# A minibinder for a cupin protein, swap by swap

The starting design was a 65-residue minibinder modelled against a cupin domain-containing protein from an Acidimicrobiia bacterium. All structures and outcomes described here came from computer prediction, and no binding was measured.

Target sequence: MSEDRVQVVRGSAEPVPLPLIASGGEALAVVWPGVGSQHRSLHRLLLEPGGRTIDLQHPSESVYYVRAGSVTVTDGDDGAQHALVEGSMVHVDPSTAHRFEAGADGAEIVGGPCPPDPSIYESREV

Starting binder sequence: GEEVFEFEVGGEKYQMKVPKDSNAAQVLSKLMEKGNPYALLQLREAMKMKSDDYEIVIPKDELSQ

The binder laid two helices across a sheet of the target. Its Ala24, Val27, Leu28, Leu43 and Met47 gathered around target Met89, while its Leu31, Ala39, Gln42 and Leu43 covered target Val63. The binder's third strand ran alongside target Gln7 to Gly11, joined by backbone hydrogen bonds, and its tail reached the target loop from Gly36 to Arg40. Salt bridges to target Arg10, Arg40, Arg44 and Glu61 bordered these surfaces.

Each trial made one or two swaps in the binder and was compared with the current lead, the best design up to that point.

## Trial 1: E55L

E55L left predicted binding about the same. Glu55, on the binder's third strand, had touched target Val8 and formed a salt bridge with target Arg10. Leucine kept only the Val8 contact, but binder Asp53 took up a bridge to Arg10, which may have compensated. The starting design remained the current lead.

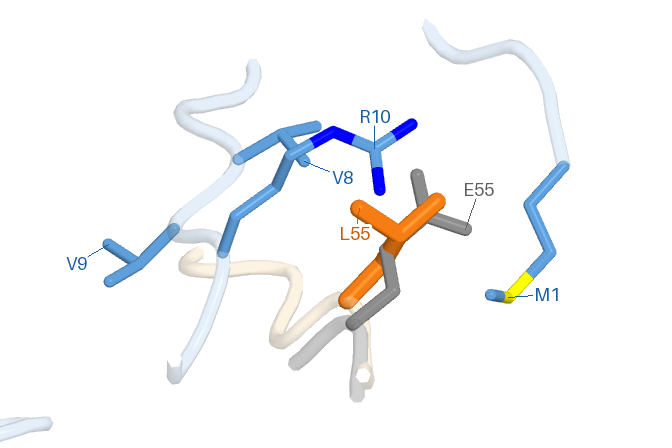
E55L beside target Val8 and Arg10, with the old side chain gray, the new one orange and target residues blue. Dashes in these pictures mark polar contacts in a single prediction; a bond that most other predictions lack is treated as absent in the text.

## Trial 2: K60L and L63F

With K60L and L63F, the design ranked about level, and neither swap was kept. In the binder's tail, Lys60 gave up a salt bridge to target Asp4, and its replacement rested against target Arg5. Phe63 met target Gln7 and Gly36 as leucine had, adding a backbone hydrogen bond to target Gln38, while binder Ser64 lost its bonds to Gly36. The tail seemed to trade one set of contacts for another.

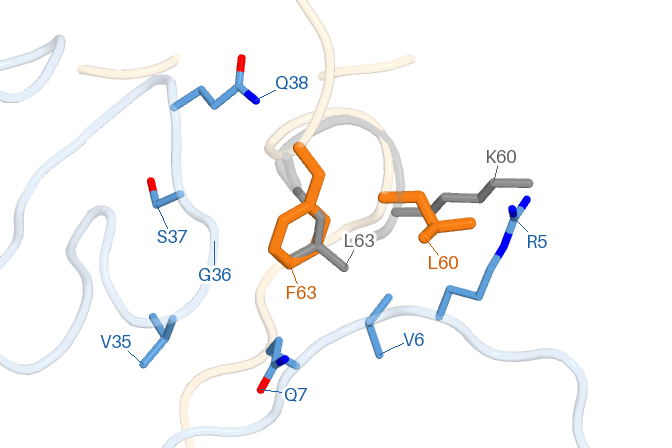
K60L and L63F near target Arg5, Gln7, Gly36 and Gln38.

## Trial 3: L31H

L31H produced a poorer predicted binder and was discarded. Leu31, in the first helix, had lain against target Val63 and His91. Histidine retained both contacts and added a hydrogen bond to His91. That bond may not have repaid the cost of placing a polar ring beside the nonpolar Val63.

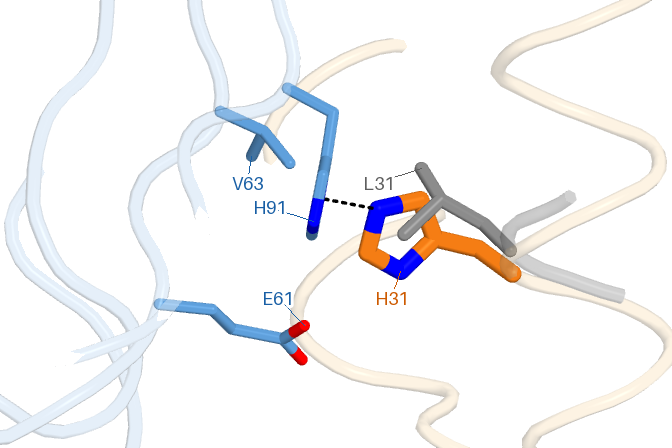
L31H with target Glu61, Val63 and His91.

## Trial 4: L28Q and K50R

Together, L28Q and K50R were predicted to impair binding severely, and the variant was rejected. Leu28 had helped the first helix cover target Met89, whereas Lys50, in a loop, only grazed target Arg67. The variant could not be placed reliably, so its contacts were unknown. A polar amide in a hydrophobic cluster was a plausible cause, but K50R may also have contributed.

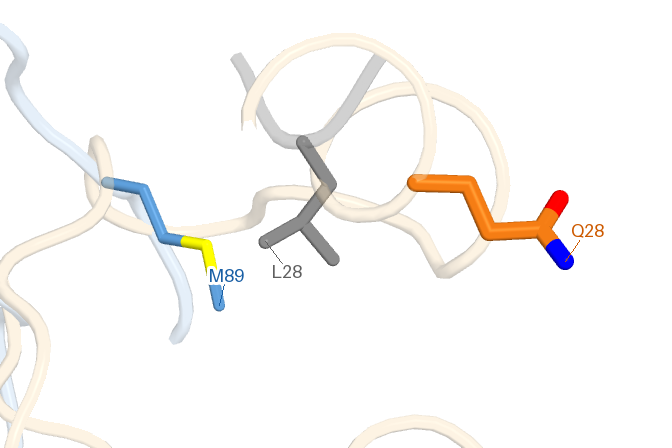
L28Q near target Met89, with the variant laid onto the earlier design's pose.

## Trial 5: K50Q and K60L

Pairing K50Q with K60L made no appreciable difference to the modelled interaction, so the current lead stood. Gln50 brushed target Arg67 as lightly as lysine had. Leu60 touched target Asp4 and Arg5 but could not form a salt bridge. Neither lysine's charge appeared essential.

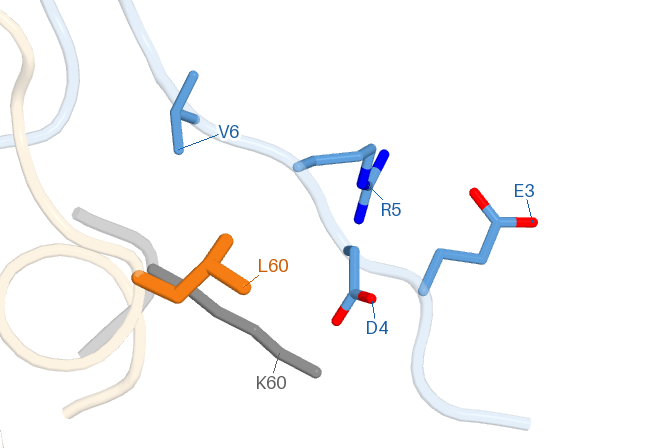
K60L beside target Asp4 and Arg5.

## Trial 6: V27L and A46Q

The variant carrying V27L and A46Q ranked far worse and was dropped. Val27, in the first helix, had contacted target Met89, and Ala46, in the second, had fitted against target Tyr65 and Val110. No dependable binding position emerged for the variant. Both swaps added bulk, and glutamine added polarity, so either could have disturbed a close hydrophobic fit.

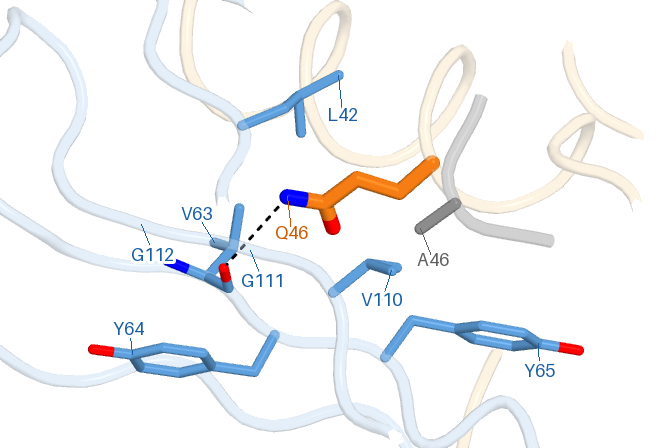
A46Q among target Leu42, Val63, Tyr65 and Val110.

## Trial 7: N36R and Q42T

N36R and Q42T were together predicted to improve binding, and this design became the current lead. In the loop between the helices, Asn36 had hydrogen-bonded to target Glu61; arginine lay against that glutamate and formed a salt bridge.

In the second helix, Gln42 had touched target Arg40, Leu42, Val63, Gly111 and Cys114 and bonded to the backbone of target Ser41. The shorter threonine retained only Leu42 and Val63, nonpolar partners suited to its methyl group. Charge pairing, an easier fit or both could have explained the gain.

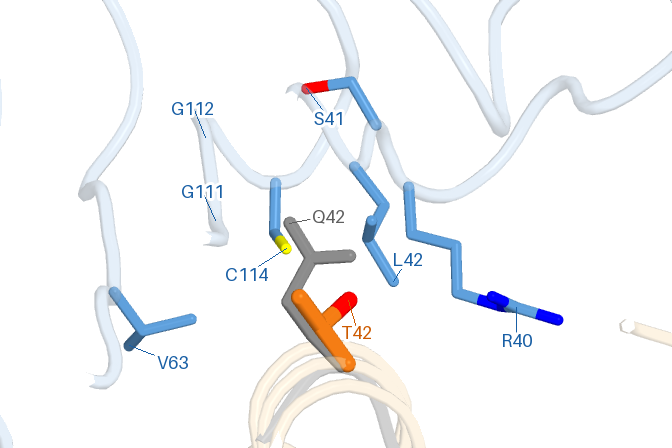
Q42T with target Arg40, Ser41, Leu42, Val63 and Cys114.

## Trial 8: V27N and P59W

Expected affinity hardly moved with V27N and P59W, and neither was adopted. Asn27 stayed against target Met89 and added a hydrogen bond to its backbone, perhaps offsetting the loss of valine's nonpolar surface. Just beyond the third strand, Pro59 had skimmed target Arg5 and Val6. Tryptophan made fuller contact with Val6, with no net benefit for the pair.

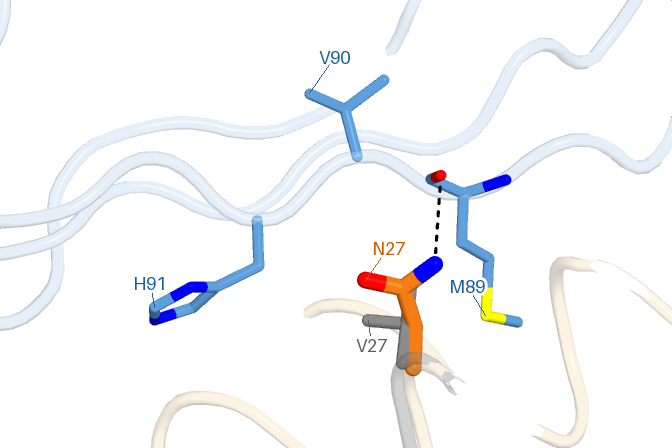
V27N beside target Met89, Val90 and His91.

## Trial 9: Y38L and P59D

Y38L with P59D ranked alongside the current lead without replacing it. Leu38, in the second helix, met target His39 and Arg40 just as tyrosine had, suggesting that an aromatic ring was unnecessary. Asp59, like proline, had only glancing contact with target Arg5 and Val6.

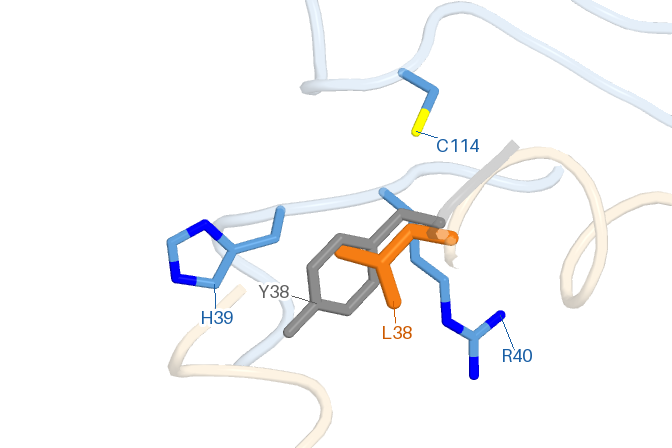
Y38L near target His39, Arg40 and Cys114.

## Trial 10: Q15E

Q15E had no clear effect on predicted binding and was not retained. Neither glutamine nor glutamate at this position on the second strand made lasting contact with the target, so the added charge had no evident partner there.

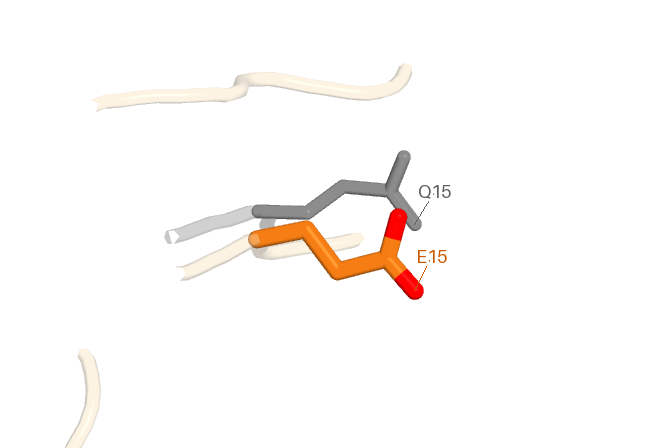
Q15E, with no target residue close enough to be drawn.

## Trial 11: L63R

After L63R, the modelled interaction was about as strong as before, and leucine stayed. Leu63 had touched target Gln7 and Gly36, while arginine kept only Gln7. Tolerance of a charge suggested that this tail position was not a hydrophobic anchor.

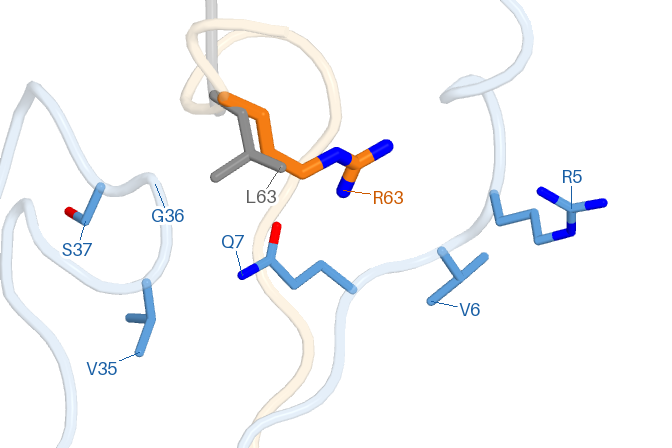
L63R near target Gln7 and Gly36.

## Trial 12: E45T and P59L

The modelled interaction grew stronger with E45T and P59L, which both entered the current lead. Glu45, in the second helix, had formed a salt bridge with target Arg40. Threonine hydrogen-bonded to Arg40 instead and also touched target Leu42, its hydroxyl and methyl groups suiting this mixed surface.

Leu59 only grazed target Val6, although binder Asp61 gained a backbone hydrogen bond to target His39. Removing the rigid proline might have let the tail settle differently, but the two swaps' contributions could not be separated.

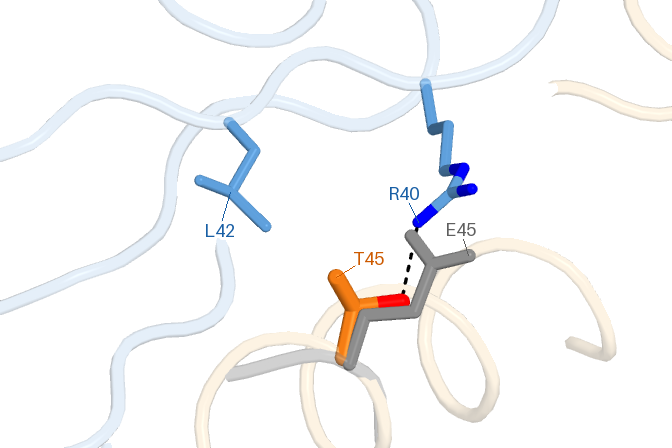
E45T with target Arg40 and Leu42.

## Trial 13: M49L

M49L was neither a better nor a poorer predicted binder, so methionine remained. Met49, just past the second helix, had rested on target Leu42 and Arg44. Leucine lost Leu42, kept Arg44 and picked up target Arg67 and Val110, preserving a backbone hydrogen bond to Arg67. The exchange of contacts appeared roughly even.

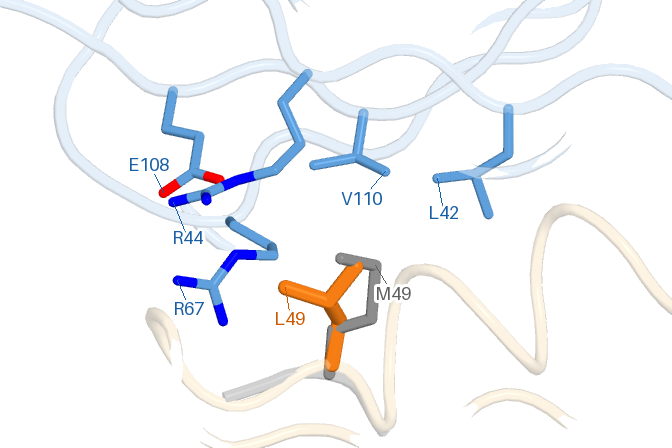
M49L among target Leu42, Arg44, Arg67 and Val110.

## Trial 14: L31V and L63F

Combining L31V and L63F left the ranking essentially unchanged, and both were set aside. Leu31 had contacted target Val63 in the current lead; valine touched target His91 instead. Phe63 kept target Gly36 and added target Val6. Compared with the earlier histidine, the result suggested that nonpolar character mattered more at position 31 than exact size.

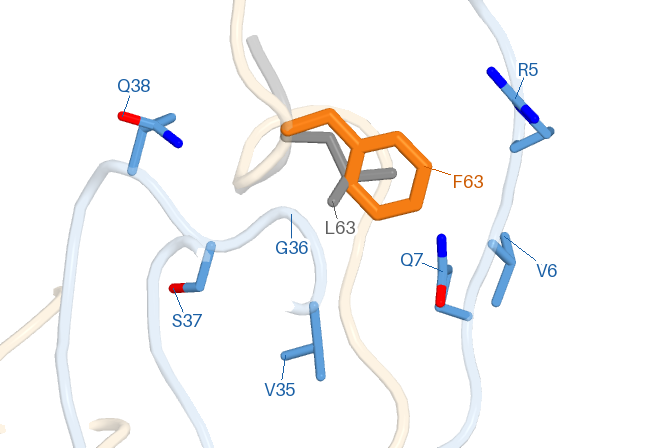
L63F near target Val6, Gln7 and Gly36.

## Trial 15: L28F and M49I

L28F and M49I were jointly expected to reduce affinity and were not carried forward. Phe28 still met target Met89, though its ring demanded more room. Ile49 kept the backbone bond to target Arg67 and lay against that residue, but lost target Leu42 and Arg44. Binder Ser51 also lost its backbone bond to Arg44. Crowding near Met89 or loosening around Arg44 could have been responsible.

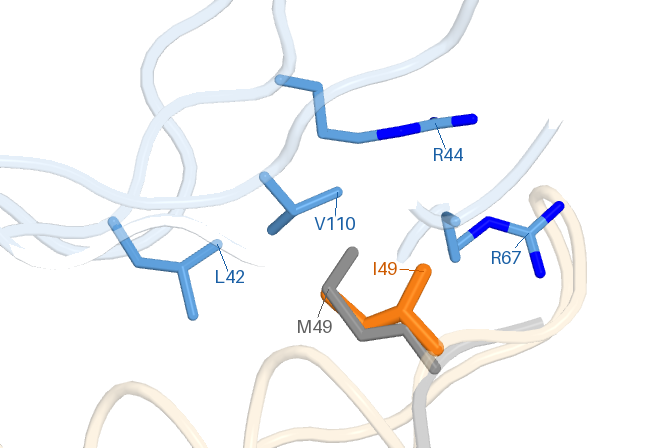
M49I with target Leu42, Arg44, Arg67 and Val110.

## Trial 16: E62Q

Predicted binding held steady with E62Q, which was not kept. Glu62, in the tail, had made a salt bridge with target Arg40 and a backbone hydrogen bond with target Gln38. Glutamine had no persistent target contact, suggesting that those interactions contributed little overall.

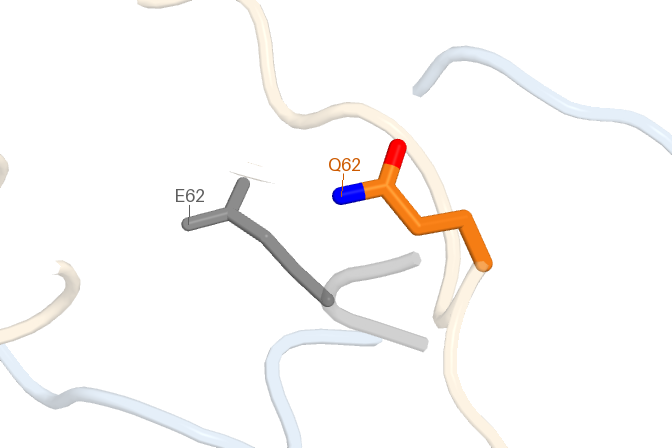
E62Q, with the old binder laid onto the new pose and no target residue close enough to be drawn.

## Trial 17: A24V and K50R

A24V with K50R ranked worse, leaving the current lead in place. Val24, in the first helix, touched target Met89 as alanine had, and Arg50 remained at the fringe of target Arg67. The contacts did not explain the decline. Valine may have crowded the helix, but K50R had now appeared in two poorer variants and could not be cleared.

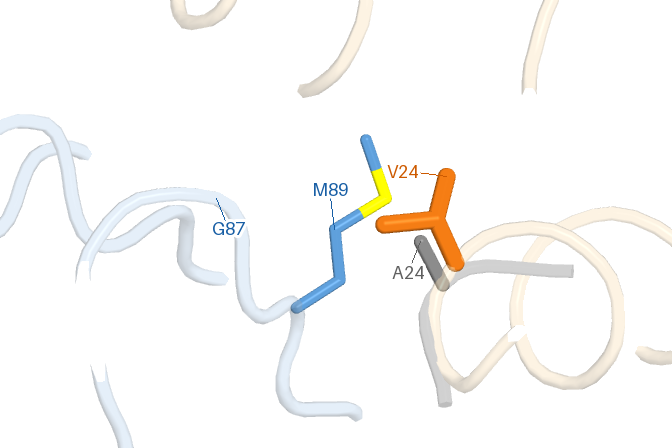
A24V beside target Gly87 and Met89.

## Trial 18: K30Q and S51K

No real change in expected affinity followed K30Q and S51K, and neither was retained. Lys30, in the first helix, had brushed target His91 and Asp93, while glutamine made no stable contact. Loop residue 51 hydrogen-bonded to target Arg44 through its backbone, which lysine could do as well as serine.

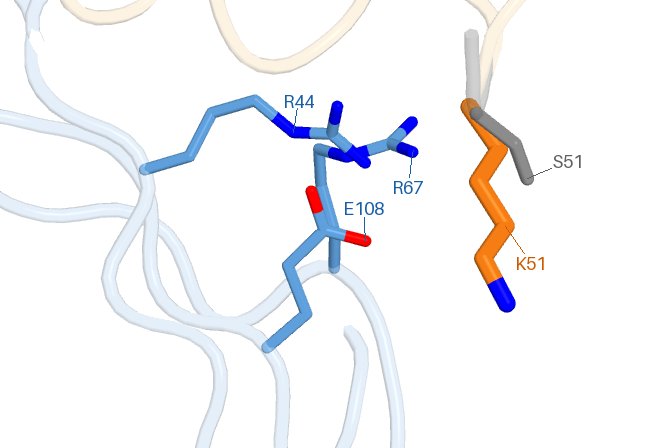
S51K near target Arg44, Arg67 and Glu108.

## Trial 19: I58L

I58L gave a better predicted binder and became the current lead. On the third strand, leucine preserved isoleucine's backbone hydrogen bond with target Gln7 and its contacts with target Gln7, Val9 and Val31. It lost target Val35, while binder Glu62 gained packing against target Arg40. Moving the side chain's branch point may have eased the fit, although the contacts alone did not establish why.

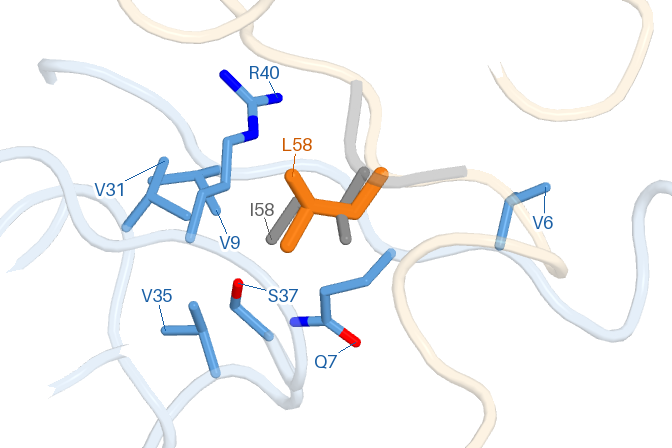
I58L among target Gln7, Val9, Val31 and Val35.

## The resulting design and what the target wants

The best design overall carried N36R, Q42T, E45T, I58L and P59L. It ranked far better than the start, and its interface was predicted with confidence.

Final binder sequence: GEEVFEFEVGGEKYQMKVPKDSNAAQVLSKLMEKGRPYALLTLRTAMKMKSDDYEIVLLKDELSQ

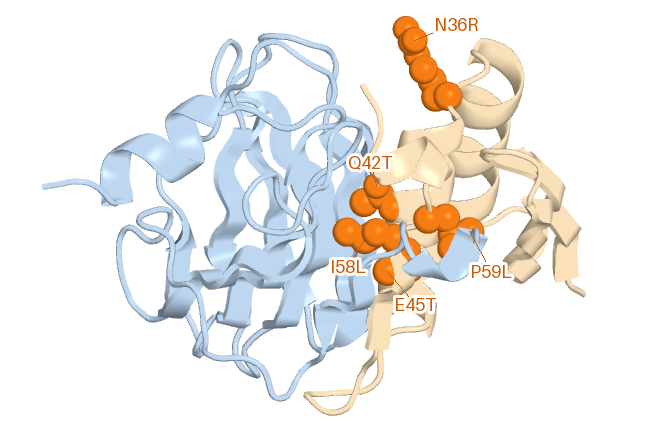
The whole final complex, with the target pale blue, the binder pale orange and side chains that differ from the start as orange spheres.

The predictions favor a closely fitted hydrophobic core over target Met89, Val63, Tyr65 and Val110. Binder Ala24, Leu28 and Ala46 are best preserved, since variants with larger or more polar residues there fared worse, though always alongside a second swap. Position 31 appears to need a nonpolar side chain. Binder Leu43 and Met47 also belong to this core but were never varied.

Around the core, the favored designs pair Arg36 with target Glu61, and place compact threonines at 42, against target Val63, and at 45, between target Arg40 and Leu42. Methionine or leucine suits position 49. Along the target's strand, binder Tyr54, Ile56 and Leu58 supply backbone hydrogen bonds and nonpolar packing. Leucine at 58 is the only gain traced to a single swap.

Binder positions 55, 59, 60, 62 and 63 appear permissive, and the salt bridges at 55, 60 and 62 were each dispensable. The predictions argue against added bulk at the core's alanines and against histidine at 31, and they leave arginine at 50 in doubt. They favor shape and chemical fit over simply adding contacts.